# Substitutions in a minibinder against a mycothiol-dependent enzyme

This site asks a binder to cover exposed aromatic rings while accommodating the histidines and charged side chains beside them. Burying oily surface is generally favorable, but burying a polar group without a partner is costly. The target is an Actinomycetes mycothiol-dependent enzyme of the maleylpyruvate isomerase family, and the binder has 65 residues.

Target sequence: MPDPMAPGAKTKYLDTSAPLTESIGELTAEQWAGQSACPGWSRADVVLHLIDTQREFFARHGMRLGPPPDAGNPAAAWRDHRGNVADLLSDPDVAGLRFEGWFGPTSVGSTLNDFYGFDMLVHGWDILAGTGADRVFSDSEMDELDAAIAGFGDQLYTDGICQGPLAAPANADRQTRILAQLGRRG

Starting binder: SKFKGYDIGVVKEDLAFLLNENGPSENVEEAKKIFMTGDDDALIAYLREHFPPEVVEKYERIVSR

A model of the two together, with the target as the first chain:
Amino acid sequence: MPDPMAPGAKTKYLDTSAPLTESIGELTAEQWAGQSACPGWSRADVVLHLIDTQREFFARHGMRLGPPPDAGNPAAAWRDHRGNVADLLSDPDVAGLRFEGWFGPTSVGSTLNDFYGFDMLVHGWDILAGTGADRVFSDSEMDELDAAIAGFGDQLYTDGICQGPLAAPANADRQTRILAQLGRRG
Amino acid sequence: SKFKGYDIGVVKEDLAFLLNENGPSENVEEAKKIFMTGDDDALIAYLREHFPPEVVEKYERIVSR
């Protein structure tokens, strides 16, 4: 039976992805091909990674998101993808669909927003780094990042999985400290 | 091979799906435990011994994205 407590999954997805979507709309062709803050990845690579991992998540639950993305047009690919995900999440039977996740029983809507939402927040910063524009997290976004970091615990830093943390200056602001925990020099 | 960015939750959910479709829960839980140690060689050895052959190939695709 679908989880009736998955209301708002669409709204949450749209809220989490809105700053990323705005940033994507402002990138030049040169910036798209340029190195992101994610080592070894262009900004296009980062966006296509987000699309691909979300498409695979929905596909294993039998849910289609339309044609594969056009890697040559990452801005349009993201806009189309985001719209397709929002359309799927409009159906509470999709958002509330239950399955056995890593931490036990969960739903499509919760998993998307908890794990893939974290990626969208962090990679939204990765895409703007070095462009002259800033990704400034709201207090609410920083609360979500803190909760996710706490929930992942030492697993976030397991050798071979994630970059280790950087030291932050003793007087660094909250965002700089969060980025340092994620291996980013903010 | 290291994962790009901090997408550990995505990797875990992909891996959970792969494991849950291909083995009994006891083997799934042991594979998860080995994954969490970061010892990729130990995990691959476990998957070869306790899961169908295609699981190693699929695992390698998950962690190389």

All structures and binding outcomes here are computed predictions, not laboratory measurements. Each variant is made from the best design so far. Substituted residues always belong to the binder, and the residues they contact belong to the target.

## K32->Y

Q: K32, in the binder's second helix, rests against target W102 and hydrogen-bonds to its backbone. Does K32->Y impair predicted binding?

A: Yes, severely, and K32 stays. The variant cannot be placed reliably on the target, so its contacts are unknown. Losing lysine's hydrogen bond is one possible cause.

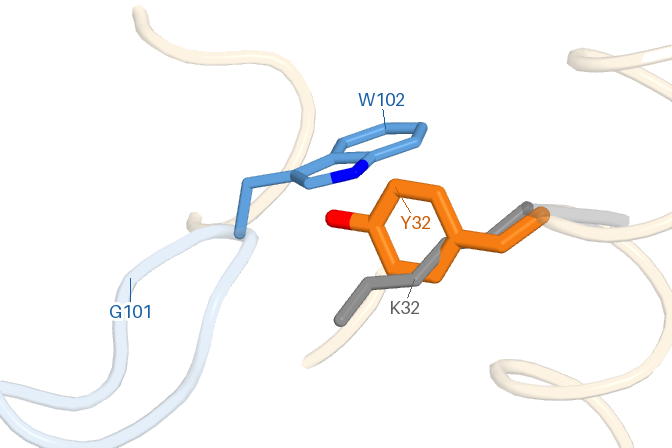
K32->Y is overlaid on the earlier design's pose near G101 and W102, with the old side chain gray, the new one orange and target residues blue. Here and below, any dashes link polar atoms that lie close in one sampled model; the discussion ignores those that don't recur across predictions.

## E13->D

Q: E13, in the first helix, touches target G101, W102, T111 and F115 and hydrogen-bonds to W102's backbone. Is E13->D expected to enhance or reduce affinity?

A: It is expected to enhance it, and is carried forward. D13 forms a salt bridge with target R60, hydrogen-bonds to Y116 and meets F57 and F115. The shorter chain probably places its charge among better partners, although binder K12 loses a hydrogen bond to Q155.

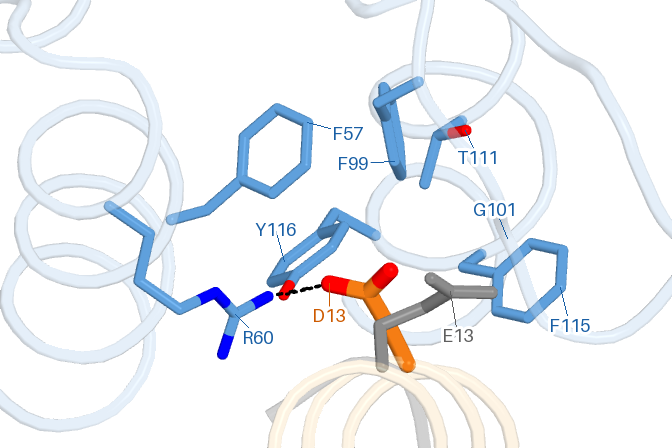
E13->D is shown with target residues including F57, R60, F115 and Y116.

## G9->F + F17->Y

Q: In the first helix, G9 grazes target F115 and F152, while F17 lies against R60. Should G9->F + F17->Y go into affinity maturation?

A: Yes; the pair seems to boost modelled binding and is kept. F9 nestles among target F115, F118, A148 and F152, while Y17 adds contact with H61 and a hydrogen bond to R60's backbone. Filling a hydrophobic pocket plausibly helps, but neither substitution is tested alone.

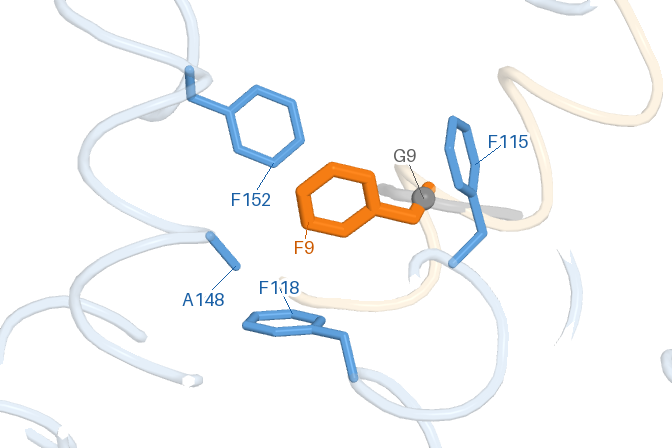
G9->F is shown among target F115, F118, A148 and F152.

## K12->L

Q: K12, in the first helix, lies against target W102 and F152. Does K12->L impair predicted binding?

A: No, predicted binding improves, and leucine is adopted. L12 touches the same rings, and binder I8 regains contact with target L156. An uncharged, oily side chain probably suits this aromatic patch because it avoids the cost of partly burying a charge.

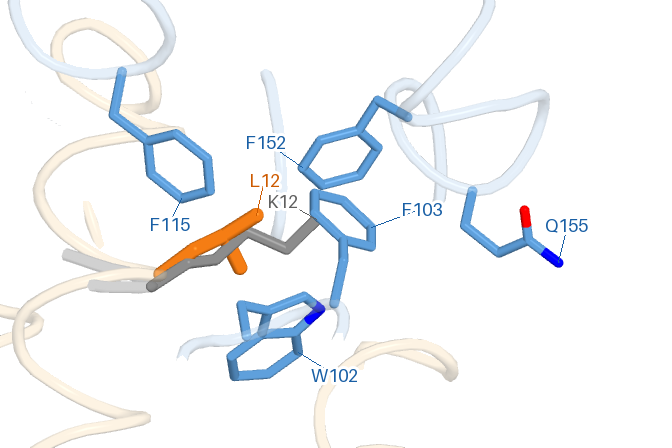
K12->L is shown with target W102, F103, F115, F152 and Q155.

## D7->L

Q: Loop residue D7 hydrogen-bonds to target H49 and H123 but sits near D119, another negative charge. Is D7->L expected to raise or lower affinity?

A: It is expected to do neither, so D7 remains. L7 rests against target W41 and H49. New packing and relief from repulsion may offset the lost hydrogen bonds.

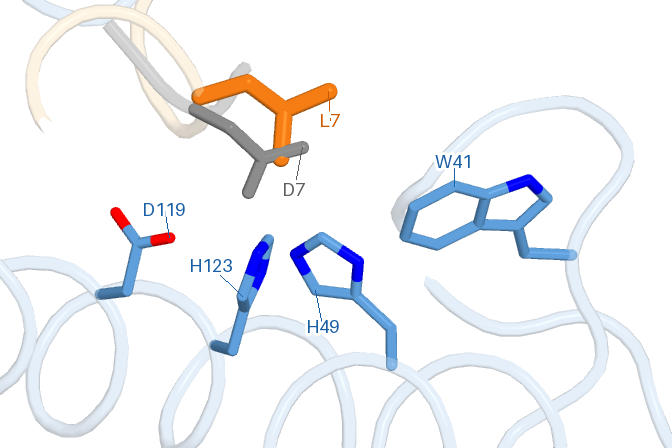
D7->L is shown with target W41, H49, D119 and H123.

## D13->W

Q: D13 pairs with target R60, hydrogen-bonds to Y116 and touches F57 and F115. Should D13->W be taken forward?

A: No; it seems to undermine modelled binding badly. W13 spreads across target F99, G101, W102, T106, T111, F115 and Y116, but both polar links disappear. Broader contact apparently cannot replace them, and the bulky ring may disturb neighboring packing.

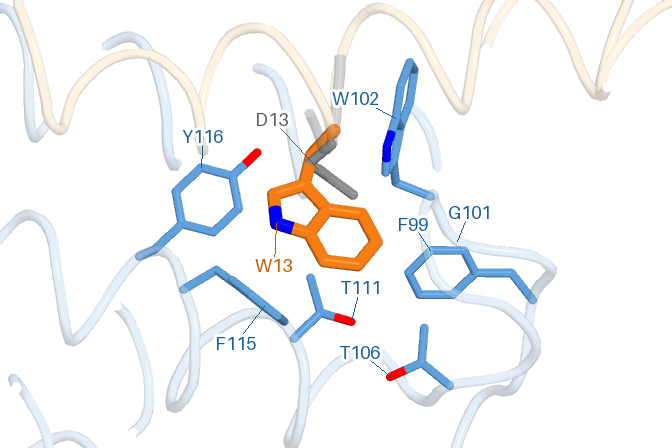
D13->W is shown with target residues including F99, W102, F115 and Y116.

## Y17->D

Q: In the best design so far, Y17 leans on target R60. Does Y17->D impair predicted binding?

A: No; predicted binding is about the same, and Y17 stays. D17 forms a salt bridge with R60, while binder I8 loses contact with L156. The new charge pair may only repay the cost of shedding water.

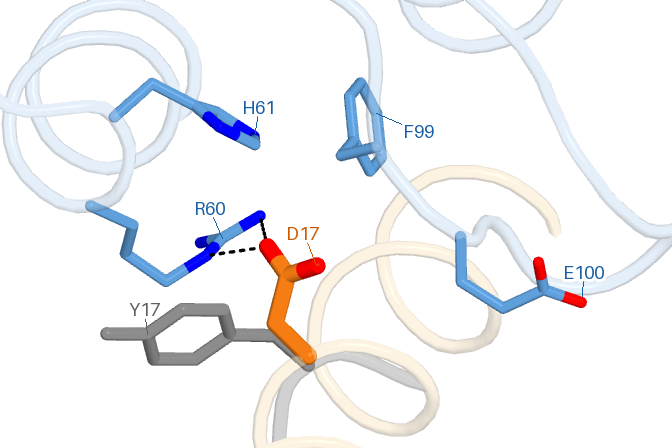
Y17->D is shown with target R60, H61, F99 and E100.

## F3->Y + D7->E

Q: Loop residue F3 touches target G160 and I161, and D7 hydrogen-bonds to H49 and H123. Is F3->Y + D7->E expected to enhance or reduce affinity?

A: Neither is expected, and the pair is set aside. Y3 has no lasting target contact, while E7 keeps both hydrogen bonds and remains near D119. This suggests that the ring contact at position 3 is dispensable, unless the two effects cancel.

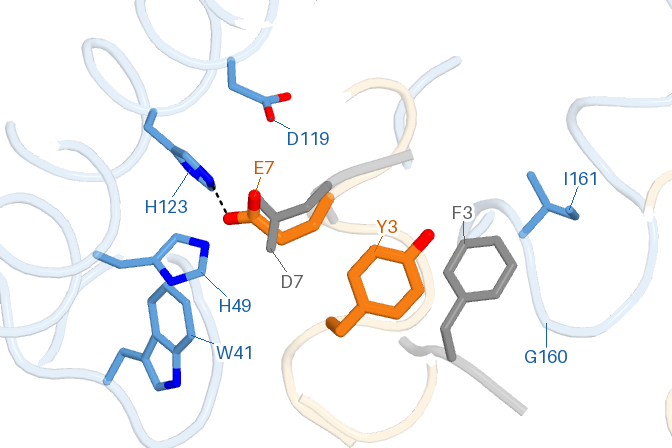
F3->Y + D7->E is shown with target residues including H49, H123, G160 and I161.

## F35->A

Q: F35, in the second helix, contacts target W102 and I161. Does F35->A belong in affinity maturation?

A: No; it seems to weaken computed binding, so F35 is retained. Alanine only brushes W102 and no longer reaches I161, probably leaving uncovered the hydrophobic surface that the ring spans.

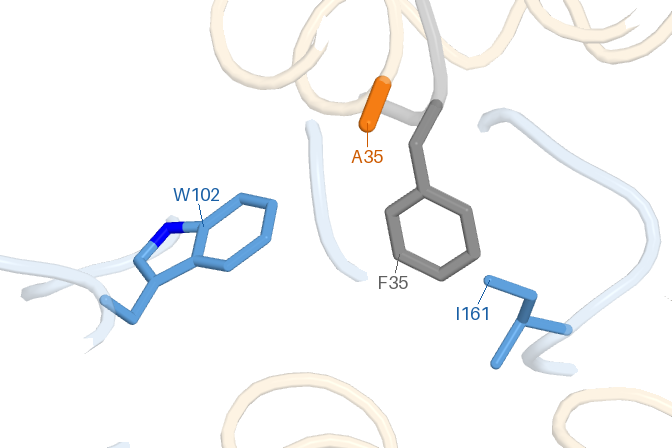
F35->A is shown with target W102 and I161.

## F3->T + K4->Y

Q: F3 rests on target G160 and I161, while its loop neighbor K4 scarcely reaches Q163. Does F3->T + K4->Y impair predicted binding?

A: No; predicted binding is left intact, though the pair is not adopted. T3 meets Q163, and Y4 takes over G160 and I161, adding a hydrogen bond between its backbone and I161's. One ring appears to stand in for the other.

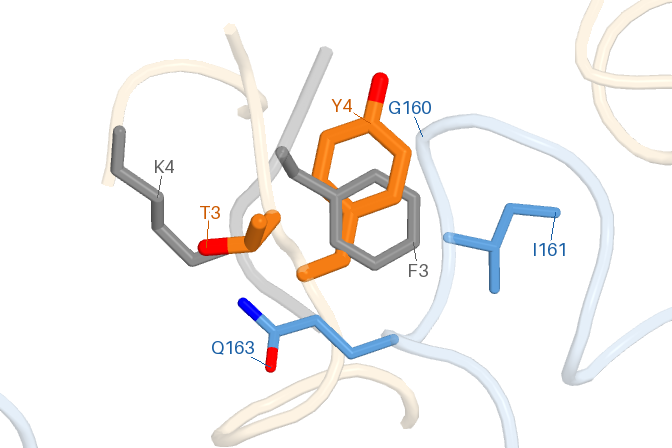
F3->T + K4->Y is shown with target G160, I161 and Q163.

## K4->R

Q: K4 makes only glancing contact with target Q163. Is K4->R expected to strengthen or weaken binding?

A: It is expected to do neither, and K4 stays. Arginine finds no consistent partner, so exchanging positive side chains at this edge probably matters little.

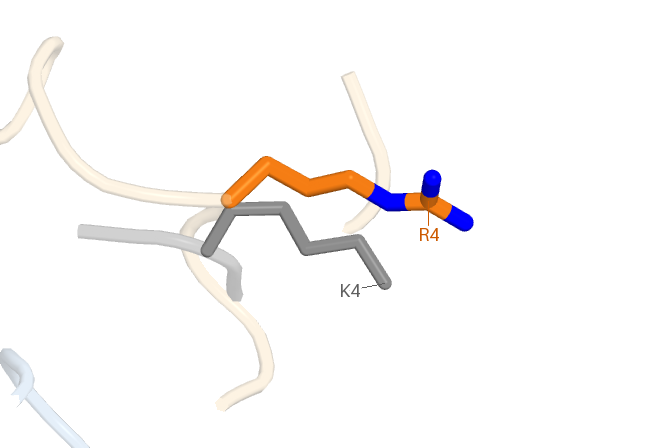
K4->R is shown with no target residue near enough to draw.

## I8->Q + D14->N

Q: In the first helix, I8 touches target F152 and L156, while D14 forms a salt bridge with R60 near the like-charged E56. Should I8->Q + D14->N go into affinity maturation?

A: It is optional; modelled binding seems unaffected, and the pair is left out. Q8 keeps only L156, and neutral N14 hydrogen-bonds to R60. Relief from repulsion may balance the lost packing and salt bridge, but the individual effects are unknown.

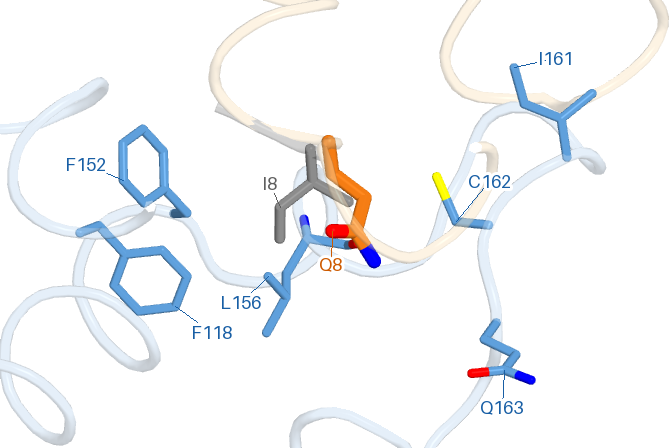
I8->Q is shown with target residues including F118, F152 and L156.

## F9->Y + D14->E

Q: F9 sits among target F115, F118, A148 and F152, and D14 pairs with R60. Does F9->Y + D14->E impair predicted binding?

A: No, predicted binding improves, and both are carried forward. Y9 adds contact with target F103 and hydrogen bonds to the backbones of A148 and F152. E14 loses the salt bridge and stays near E56. Binder I8, D13 and R65 also gain contacts, so a better overall fit may be responsible; neither substitution can be credited alone.

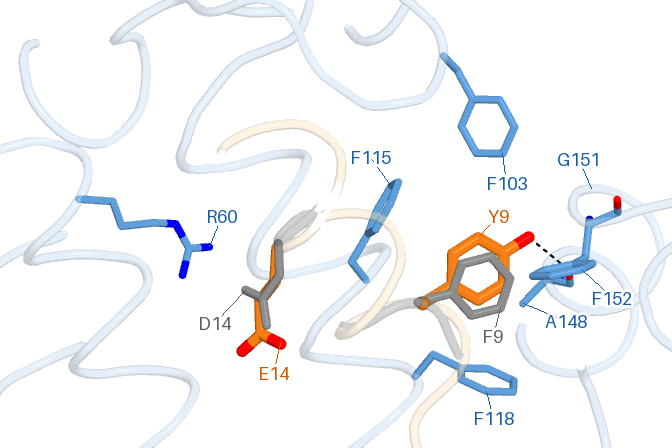
F9->Y + D14->E is shown with target residues including R60, F103, A148 and F152.

## L12->Y + K32->F

Q: L12 touches target W102 and F152, and K32 hydrogen-bonds to W102's backbone. Is L12->Y + K32->F expected to enhance or reduce affinity?

A: It is expected to reduce it sharply, and is dropped. Y12 meets W102 and F115 but leaves F152, while F32 touches W102 without a hydrogen bond. The result echoes K32->Y, hinting that lysine matters, although the larger residue at 12 could also contribute.

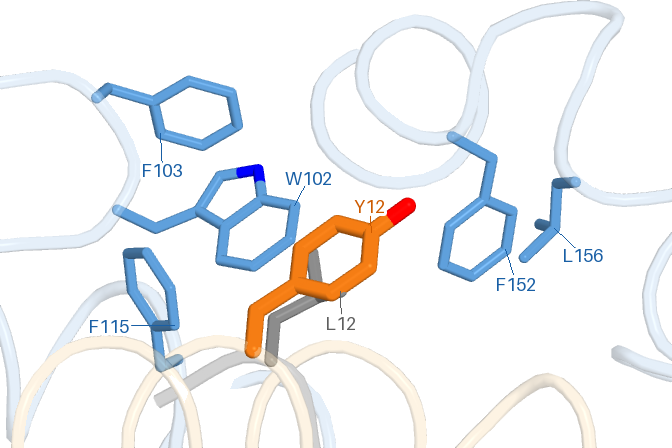
L12->Y is shown with target W102, F103, F115, F152 and L156.

## Y9->P

Q: Y9 occupies the aromatic pocket and hydrogen-bonds to the backbones of target A148 and F152. Should Y9->P be taken forward?

A: It is optional; computed binding seems unchanged, and Y9 stays. P9 touches target F115, F118 and F152 without those hydrogen bonds, suggesting that they are not essential. Proline is often tolerated in a helix's first turn, and shifted packing by binder I8 and L12 may compensate.

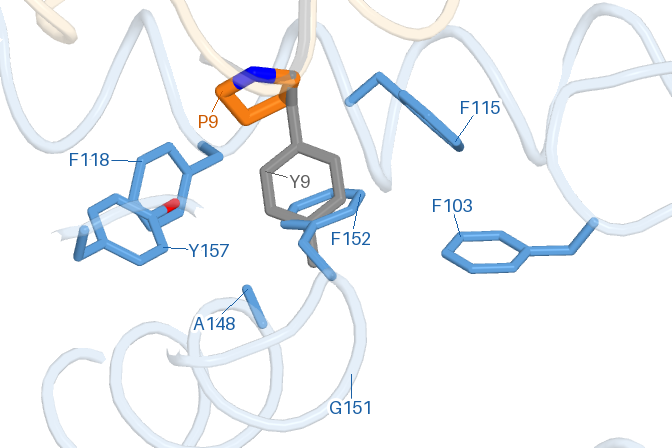
Y9->P is shown with target residues including F115, F118, F152 and Y157.

## G9->Y + K12->L + E13->D + D14->E + F17->Y

The best design overall carries these five substitutions. It is predicted to bind far better than the starting binder, and its interface is modelled with confidence.

Final binder: SKFKGYDIYVVLDELAYLLNENGPSENVEEAKKIFMTGDDDALIAYLREHFPPEVVEKYERIVSR

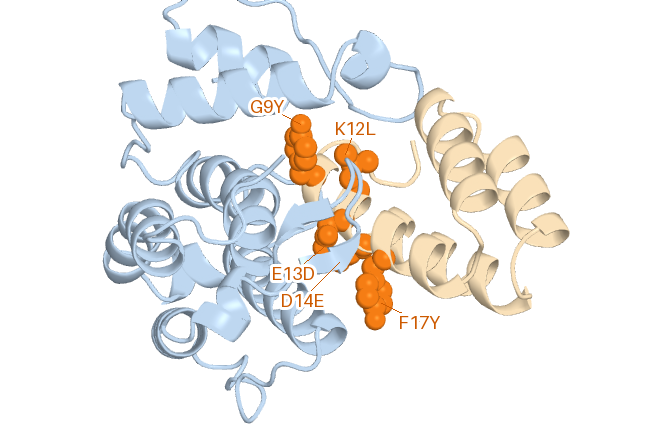
The final complex is shown with the target pale blue, the binder pale orange and side chains that differ from the start as orange spheres.

## What this target wants from a binder

The predictions favor hydrophobic cover for the target's aromatic patches, supported by well-placed polar links. On the binder's first helix, they favor a short acid at 13, paired with target R60 and Y116, and leucine at 12 against W102 and F152. Position 9 appears to want a ring that meets target F115, F118 and F152, with tyrosine and proline serving about equally. On the second helix, they favor lysine at 32, reaching target W102's backbone, and phenylalanine at 35, spanning W102 and I161.

Binder positions 3, 4, 7, 8, 14 and 17 look more forgiving, though several are varied only in pairs. The predictions argue against tryptophan at 13, trimming 35 to alanine and, probably, aromatic residues at 32. Neither broader contact nor an extra salt bridge guarantees better predicted binding.